Side-chain swaps in a minibinder against ribosome-binding factor A

The target was ribosome-binding factor A from Desulfobacterales.

Target sequence: MKSYKRSSRVQSKILSSVADLIKKKVNDPRLEMATVTGVKMSDDLHDAYIYFTVYSTGSDRKRLQDEAMEGFDSASGFIRKLLAKQLGVRYMPKIRFIHDI

Starting binder sequence: DKEEVKVYIDVFKELIEKIPDEEKKERVKGPLIALMEQKNPNIWASIIVDISHKLVKYLGGKVSKEQIEEEAEKRLKIVRSQ

All structures and effects on binding described here came from computation, and none was measured.

The first variant changed binder asparagine 42 to histidine and histidine 53 to tryptophan, both in helix 3. Asn42 had only grazed target Ser12 and Leu15, while His53 had rested against target Lys23. The result was a predicted gain. His42 packed against target Gln11 and Leu15, Trp53 lay across target Lys23 and Lys24 and hydrogen-bonded to Asp20, and binder Val49 gained contact with target Ser16 and Ala19. The indole plausibly suited the lysines' hydrocarbon stems, although either swap could have contributed. Both entered the running best.

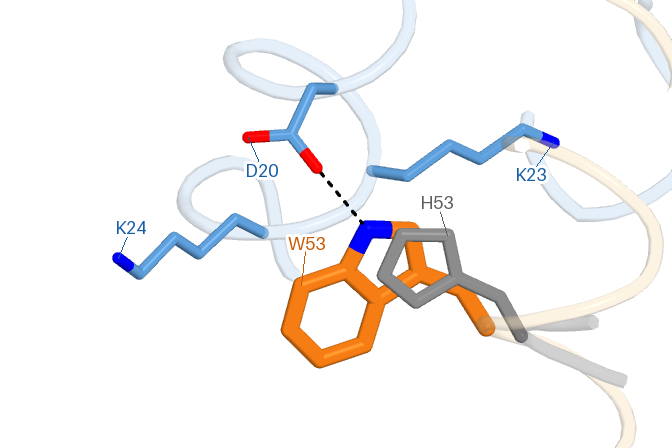
Histidine 53 to tryptophan, with the old side chain in gray, the new one in orange, and target Asp20, Lys23 and Lys24 in blue. Here and below, any dashes link polar atoms that lie close in one sampled model; a bond that most other predictions lack is treated as absent in the text.

Binder aspartate 50 to threonine replaced a helix 3 residue that had formed a salt bridge with target Lys23 and a hydrogen bond with Thr35. The modelled interaction became far weaker, and the binder could not be placed reliably. Removing the acid may have left the repulsion between binder Lys54 and target Lys23 uncompensated.

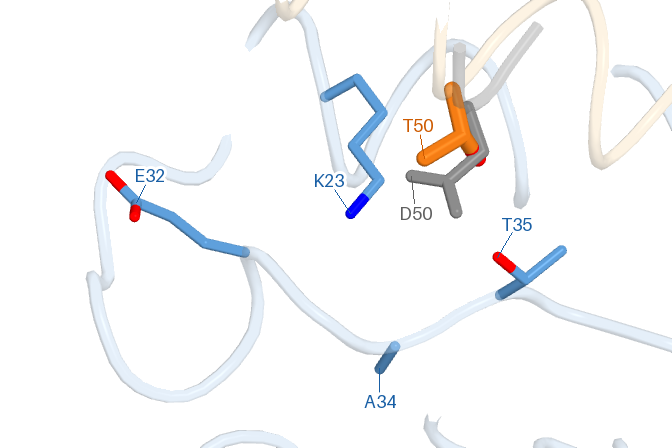
Aspartate 50 to threonine, with target Lys23, Glu32, Ala34 and Thr35.

The next variant combined binder isoleucine 43 to tryptophan in helix 3 with lysine 65 to tryptophan in helix 4. Ile43 had packed against target Thr37, and Lys65 had paired with target Asp20. The predicted loss was large, leaving no dependable bound structure. Crowding near Thr37 or removal of the salt bridge could have been responsible.

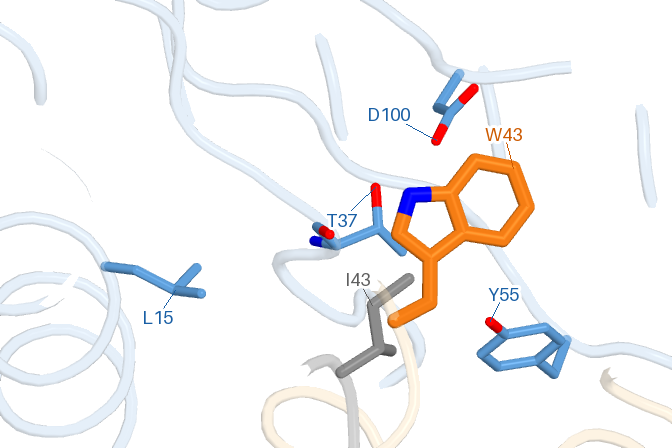
Isoleucine 43 to tryptophan, with target Leu15, Thr37, Tyr55 and Asp100.

Binder alanine 34 to leucine, in helix 2, was tested with isoleucine 43 to threonine. The original residues had touched target Tyr55 and Thr37, respectively. The predicted effect was strongly negative, and the binding geometry became uncertain. Leucine may have been too large beside the tyrosine, while threonine offered less nonpolar surface than isoleucine.

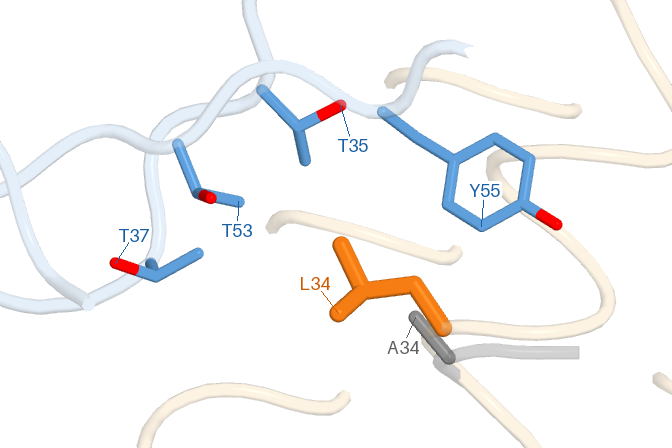
Alanine 34 to leucine, with target Thr35, Thr37, Thr53 and Tyr55.

Binder proline 31 to tryptophan altered another helix 2 residue lying against target Tyr55. The modelled interface deteriorated sharply, with no trustworthy arrangement of the two chains. The compact proline ring probably fitted a space that could not hold an indole.

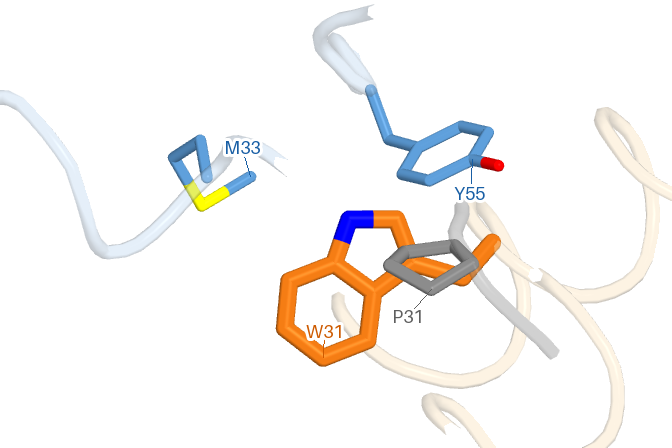
Proline 31 to tryptophan, with target Met33 and Tyr55.

Three binder swaps came together next: isoleucine 33 to leucine, serine 46 to glycine and lysine 54 to aspartate. Ile33, in helix 2, had brushed target Thr57. In helix 3, Ser46 had touched target Leu15 and hydrogen-bonded to the Val36 backbone, while Lys54 had bonded to the target Glu32 backbone and sat near Lys23. A large predicted loss followed, and the binder's position was unresolved. Glycine lacks the hydroxyl and may have loosened the helix, but its effect was not isolated.

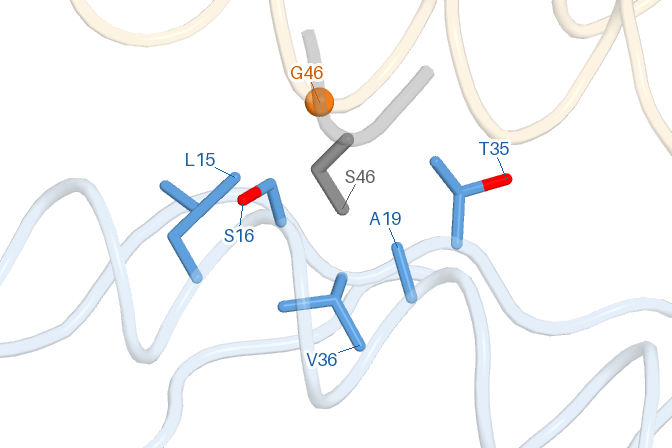
Serine 46 to glycine, with target Leu15, Ser16, Ala19, Thr35 and Val36.

Binder glutamine 38 to methionine, in a loop, accompanied alanine 45 to valine in helix 3. Gln38 had made marginal contact with target Tyr55, and Ala45 with target Ser12 and Ser16. The modelled interaction got weaker. Neither new residue held a steady contact, and binder Val49 lost its packing against target Ser16. The branched valine may have disturbed how the helix was seated.

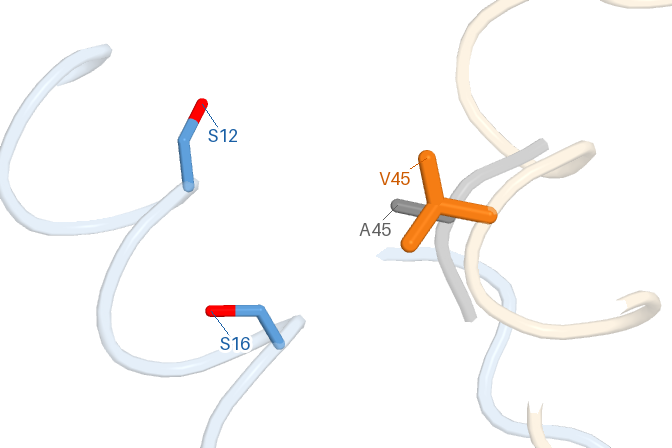
Alanine 45 to valine, with target Ser12 and Ser16.

Binder tyrosine 58 to lysine changed a helix 3 residue that had both packed against and hydrogen-bonded to target Glu32. The predicted effect was strongly negative, and no reliable complex emerged. Although its charge complemented the glutamate, a flexible lysine apparently could not substitute for the ring and its hydroxyl.

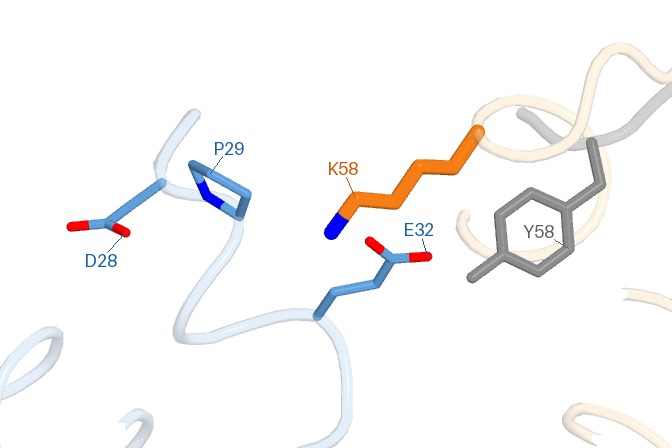
Tyrosine 58 to lysine, laid onto the earlier design's pose, with target Asp28, Pro29 and Glu32.

Another variant combined binder valine 28 to isoleucine, aspartate 50 to threonine and lysine 54 to leucine. Val28, in helix 2, had no steady target contact. Asp50 had engaged target Lys23 and Thr35, and Lys54 had bonded to the target Glu32 backbone while lying close to Lys23. The modelled interface improved, and all three swaps joined the running best. Thr50 hydrogen-bonded to target Thr35 and the Ala34 backbone, Leu54 packed against target Glu32 and Met33, and binder Pro31 also reached Met33. Since Thr50 alone had brought a large predicted loss, its effect depended on the accompanying swaps. Most plausibly, Leu54 removed the repulsion with target Lys23 and made the aspartate dispensable, though a contribution from Ile28 could not be excluded.

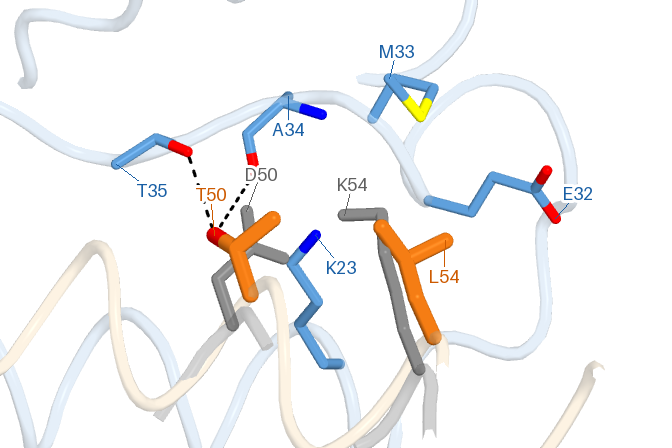
Aspartate 50 to threonine and lysine 54 to leucine, with target Lys23, Glu32, Met33, Ala34 and Thr35.

Binder helix 3 then received isoleucine 43 to tyrosine, alanine 45 to threonine and lysine 57 to histidine. Ile43 had rested on target Thr37, Ala45 had skimmed target Ser12 and Ser16, and Lys57 had formed a salt bridge with target Glu32. The outcome was a predicted loss. Tyr43 kept the Thr37 contact and hydrogen-bonded to target Asp100, Thr45 had no steady partner, and His57 only grazed target Lys23. Binder His42 gained a bond to the target Thr37 backbone, while Thr50 lost its bond to target Ala34. The new hydrogen bonds seemingly did not repay the loss of that bond and the salt bridge.

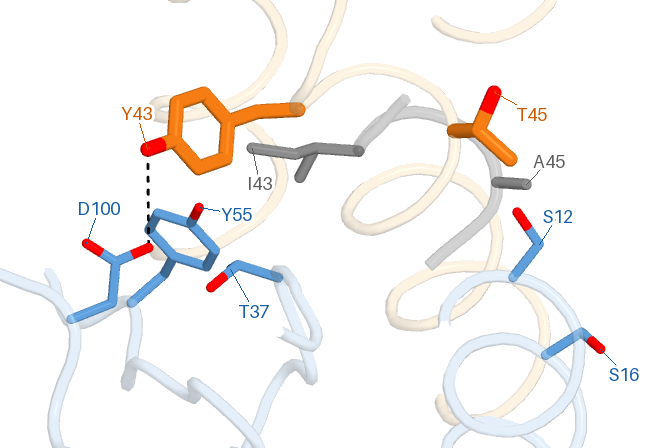
Isoleucine 43 to tyrosine and alanine 45 to threonine, with target Ser12, Ser16, Thr37 and Asp100.

Binder glutamate 26 to isoleucine was paired with serine 46 to aspartate. Glu26, in helix 2, had lightly touched target Thr57, and Ser46 had bonded to the target Val36 backbone. The modelled interaction weakened greatly, with no well-defined binding mode. Aspartate may have been unable to replace serine as a hydrogen-bond donor, and its charge would be costly to bury.

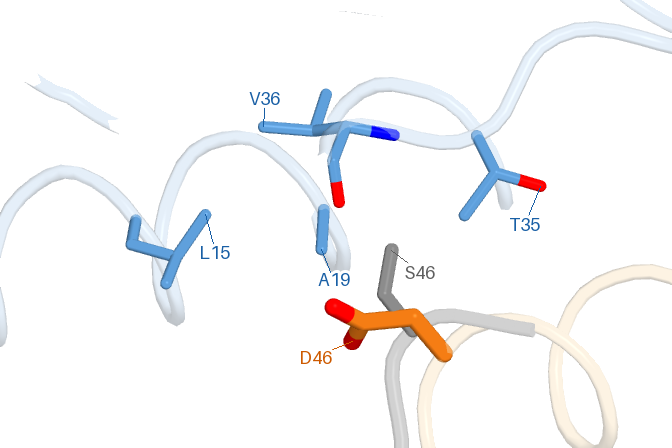
Serine 46 to aspartate, with target Leu15, Ala19, Thr35 and Val36.

The next binder swaps were leucine 54 to glutamine, lysine 57 to leucine and lysine 65 to arginine. Leu54 had lain against target Glu32 and Met33, while the lysines had paired with target Glu32 and Asp20, respectively. The predicted loss was large, and the new contacts could not be assigned. Reduced nonpolar packing at 54 and the missing charge at 57 were plausible causes, although arginine might also have fitted poorly.

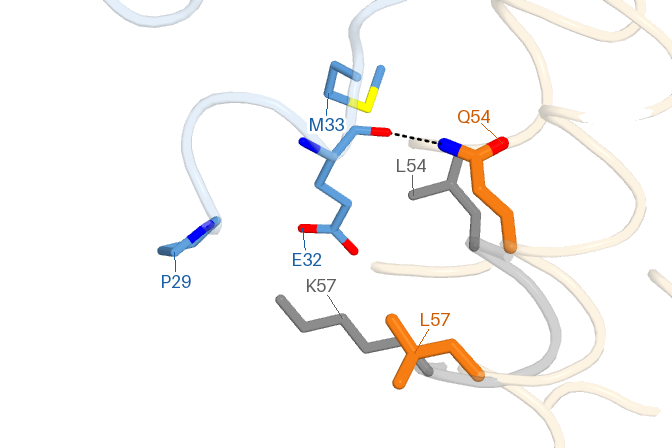
Leucine 54 to glutamine and lysine 57 to leucine, with target Pro29, Glu32 and Met33.

Binder glycine 30 to histidine, in helix 2, came with histidine 42 to leucine and tryptophan 53 to valine. Gly30 had skirted target Tyr55, Ser56 and Thr57. In the running best, His42 had bonded to the target Ser8 backbone, and Trp53 had engaged target Asp20, Lys23 and Lys24. The modelled interface deteriorated severely, leaving the binder's placement in doubt. Neither leucine nor valine could supply the former side-chain hydrogen bonds, and His30 may have crowded the target.

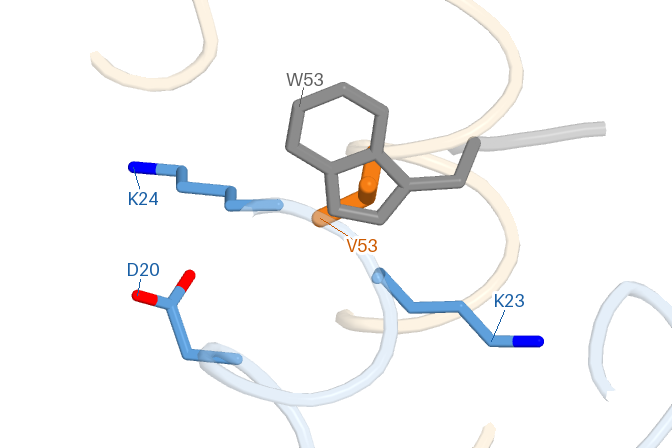
Tryptophan 53 to valine, with target Asp20, Lys23 and Lys24.

Binder tryptophan 44 to glutamine changed a helix 3 residue that had no steady contact with the target. The predicted gain was large, and this variant became the running best. Gln44 likewise had no steady partner, but binder His42 now packed against target Ser12 and hydrogen-bonded to its backbone. The helix may have settled differently, though contacts at position 44 did not explain the result.

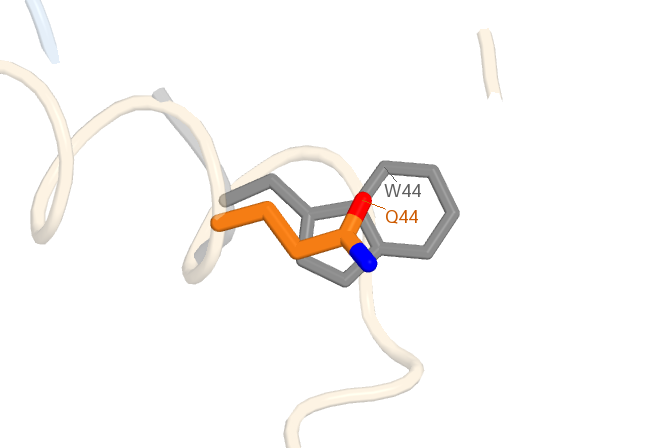
Tryptophan 44 to glutamine, with no target residue near enough to be drawn.

Binder isoleucine 43 to leucine, leucine 54 to isoleucine and lysine 57 to arginine were tested together. Ile43 had contacted target Thr37, Leu54 had covered target Glu32 and Met33, and Lys57 had paired with Glu32. The predicted effect was strongly negative. Leu43 still touched Thr37, but Ile54 retained only Met33, and Arg57 bonded to the target Lys23 backbone in place of the salt bridge. These chemically conservative swaps probably gave up too much of the hold on target Glu32.

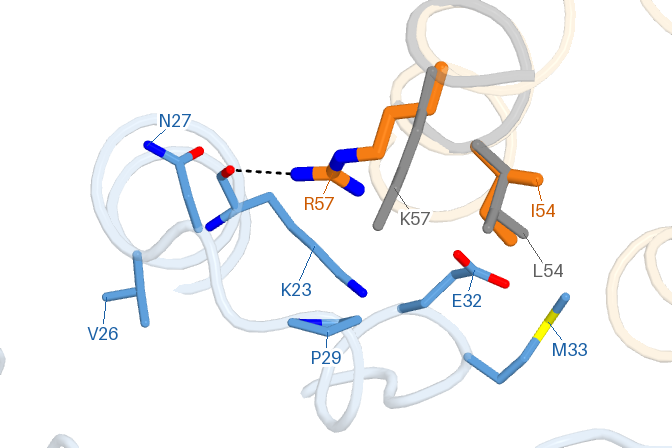
Lysine 57 to arginine and leucine 54 to isoleucine, with target Lys23, Pro29, Glu32 and Met33.

Binder lysine 65 to tyrosine replaced the helix 4 salt-bridge partner of target Asp20. The modelled interaction became weaker. Tyr65 made no steady contact, binder His42 lost its bond to target Ser12, and binder Val49 lost its packing against target Ala19 and Asp20. The charge pair may therefore have helped to hold helix 3 against the target.

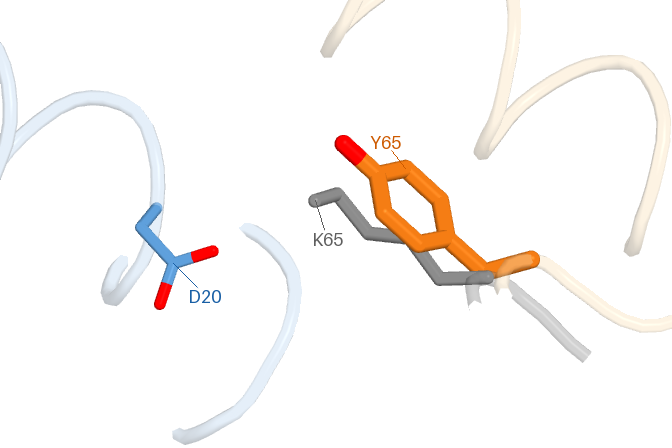
Lysine 65 to tyrosine, with target Asp20.

Binder serine 46 to proline was combined with threonine 50 to arginine and lysine 57 to phenylalanine. Ser46 had hydrogen-bonded to target Val36 and Thr50 to target Ala34 and Thr35, while Lys57 had paired with target Glu32. A large predicted loss resulted, without a credible bound arrangement. Proline may have distorted helix 3, arginine may have overfilled the threonine site, and phenylalanine could not form the salt bridge.

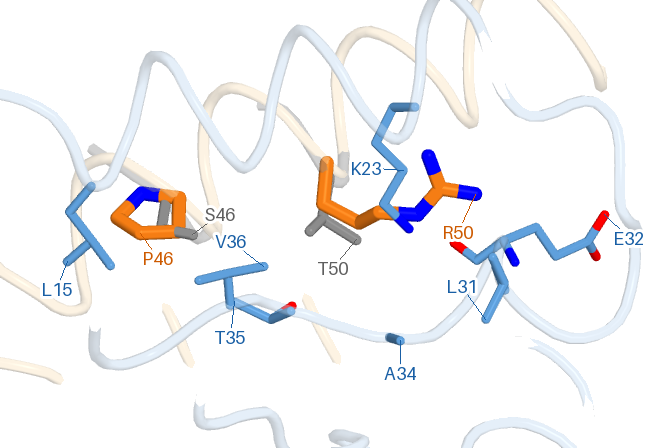
Threonine 50 to arginine and serine 46 to proline, laid onto the earlier design's pose, with target Lys23, Ala34, Thr35 and Val36.

The best design overall was the variant that introduced Gln44, which also carried Ile28, His42, Thr50, Trp53 and Leu54. It showed a large predicted gain over the starting binder, and its interface was modelled with confidence.

Final binder sequence: DKEEVKVYIDVFKELIEKIPDEEKKERIKGPLIALMEQKNPHIQASIIVTISWLLVKYLGGKVSKEQIEEEAEKRLKIVRSQ

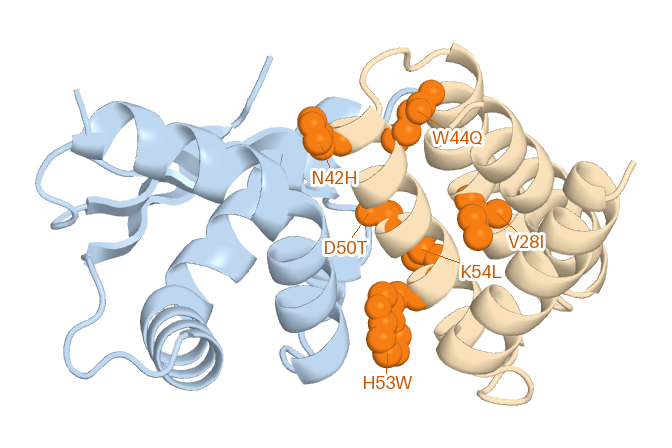
The whole final complex, with the target in pale blue, the binder in pale orange and side chains that differ from the start as orange spheres.

The predictions favored an interface carried mainly by binder helix 3. Small hydroxyl side chains at 46 and 50 bonded to the target stretch from Ala34 to Val36, and isoleucine at 43 covered Thr37. Binder His42, Val49 and the large aromatic Trp53 followed the target helix from Ser12 to Lys24, with glutamine preferred over tryptophan at the noncontacting position 44. Target Glu32 was best met by binder Leu54, Tyr58 and the positive charges of Arg27 and Lys57, and target Asp20 by binder Lys65. On helix 2, the compact Pro31 and Ala34 suited target Tyr55.

The predictions disfavored tryptophan at binder position 31, lysine at 58, an aromatic residue at 65, and removal of the acid at 50 while lysine remained at 54. Combined swaps also argued, less directly, against added bulk at 30, 34 or 45 and against replacing Ile43, Ser46, Trp53, Leu54 or Lys57.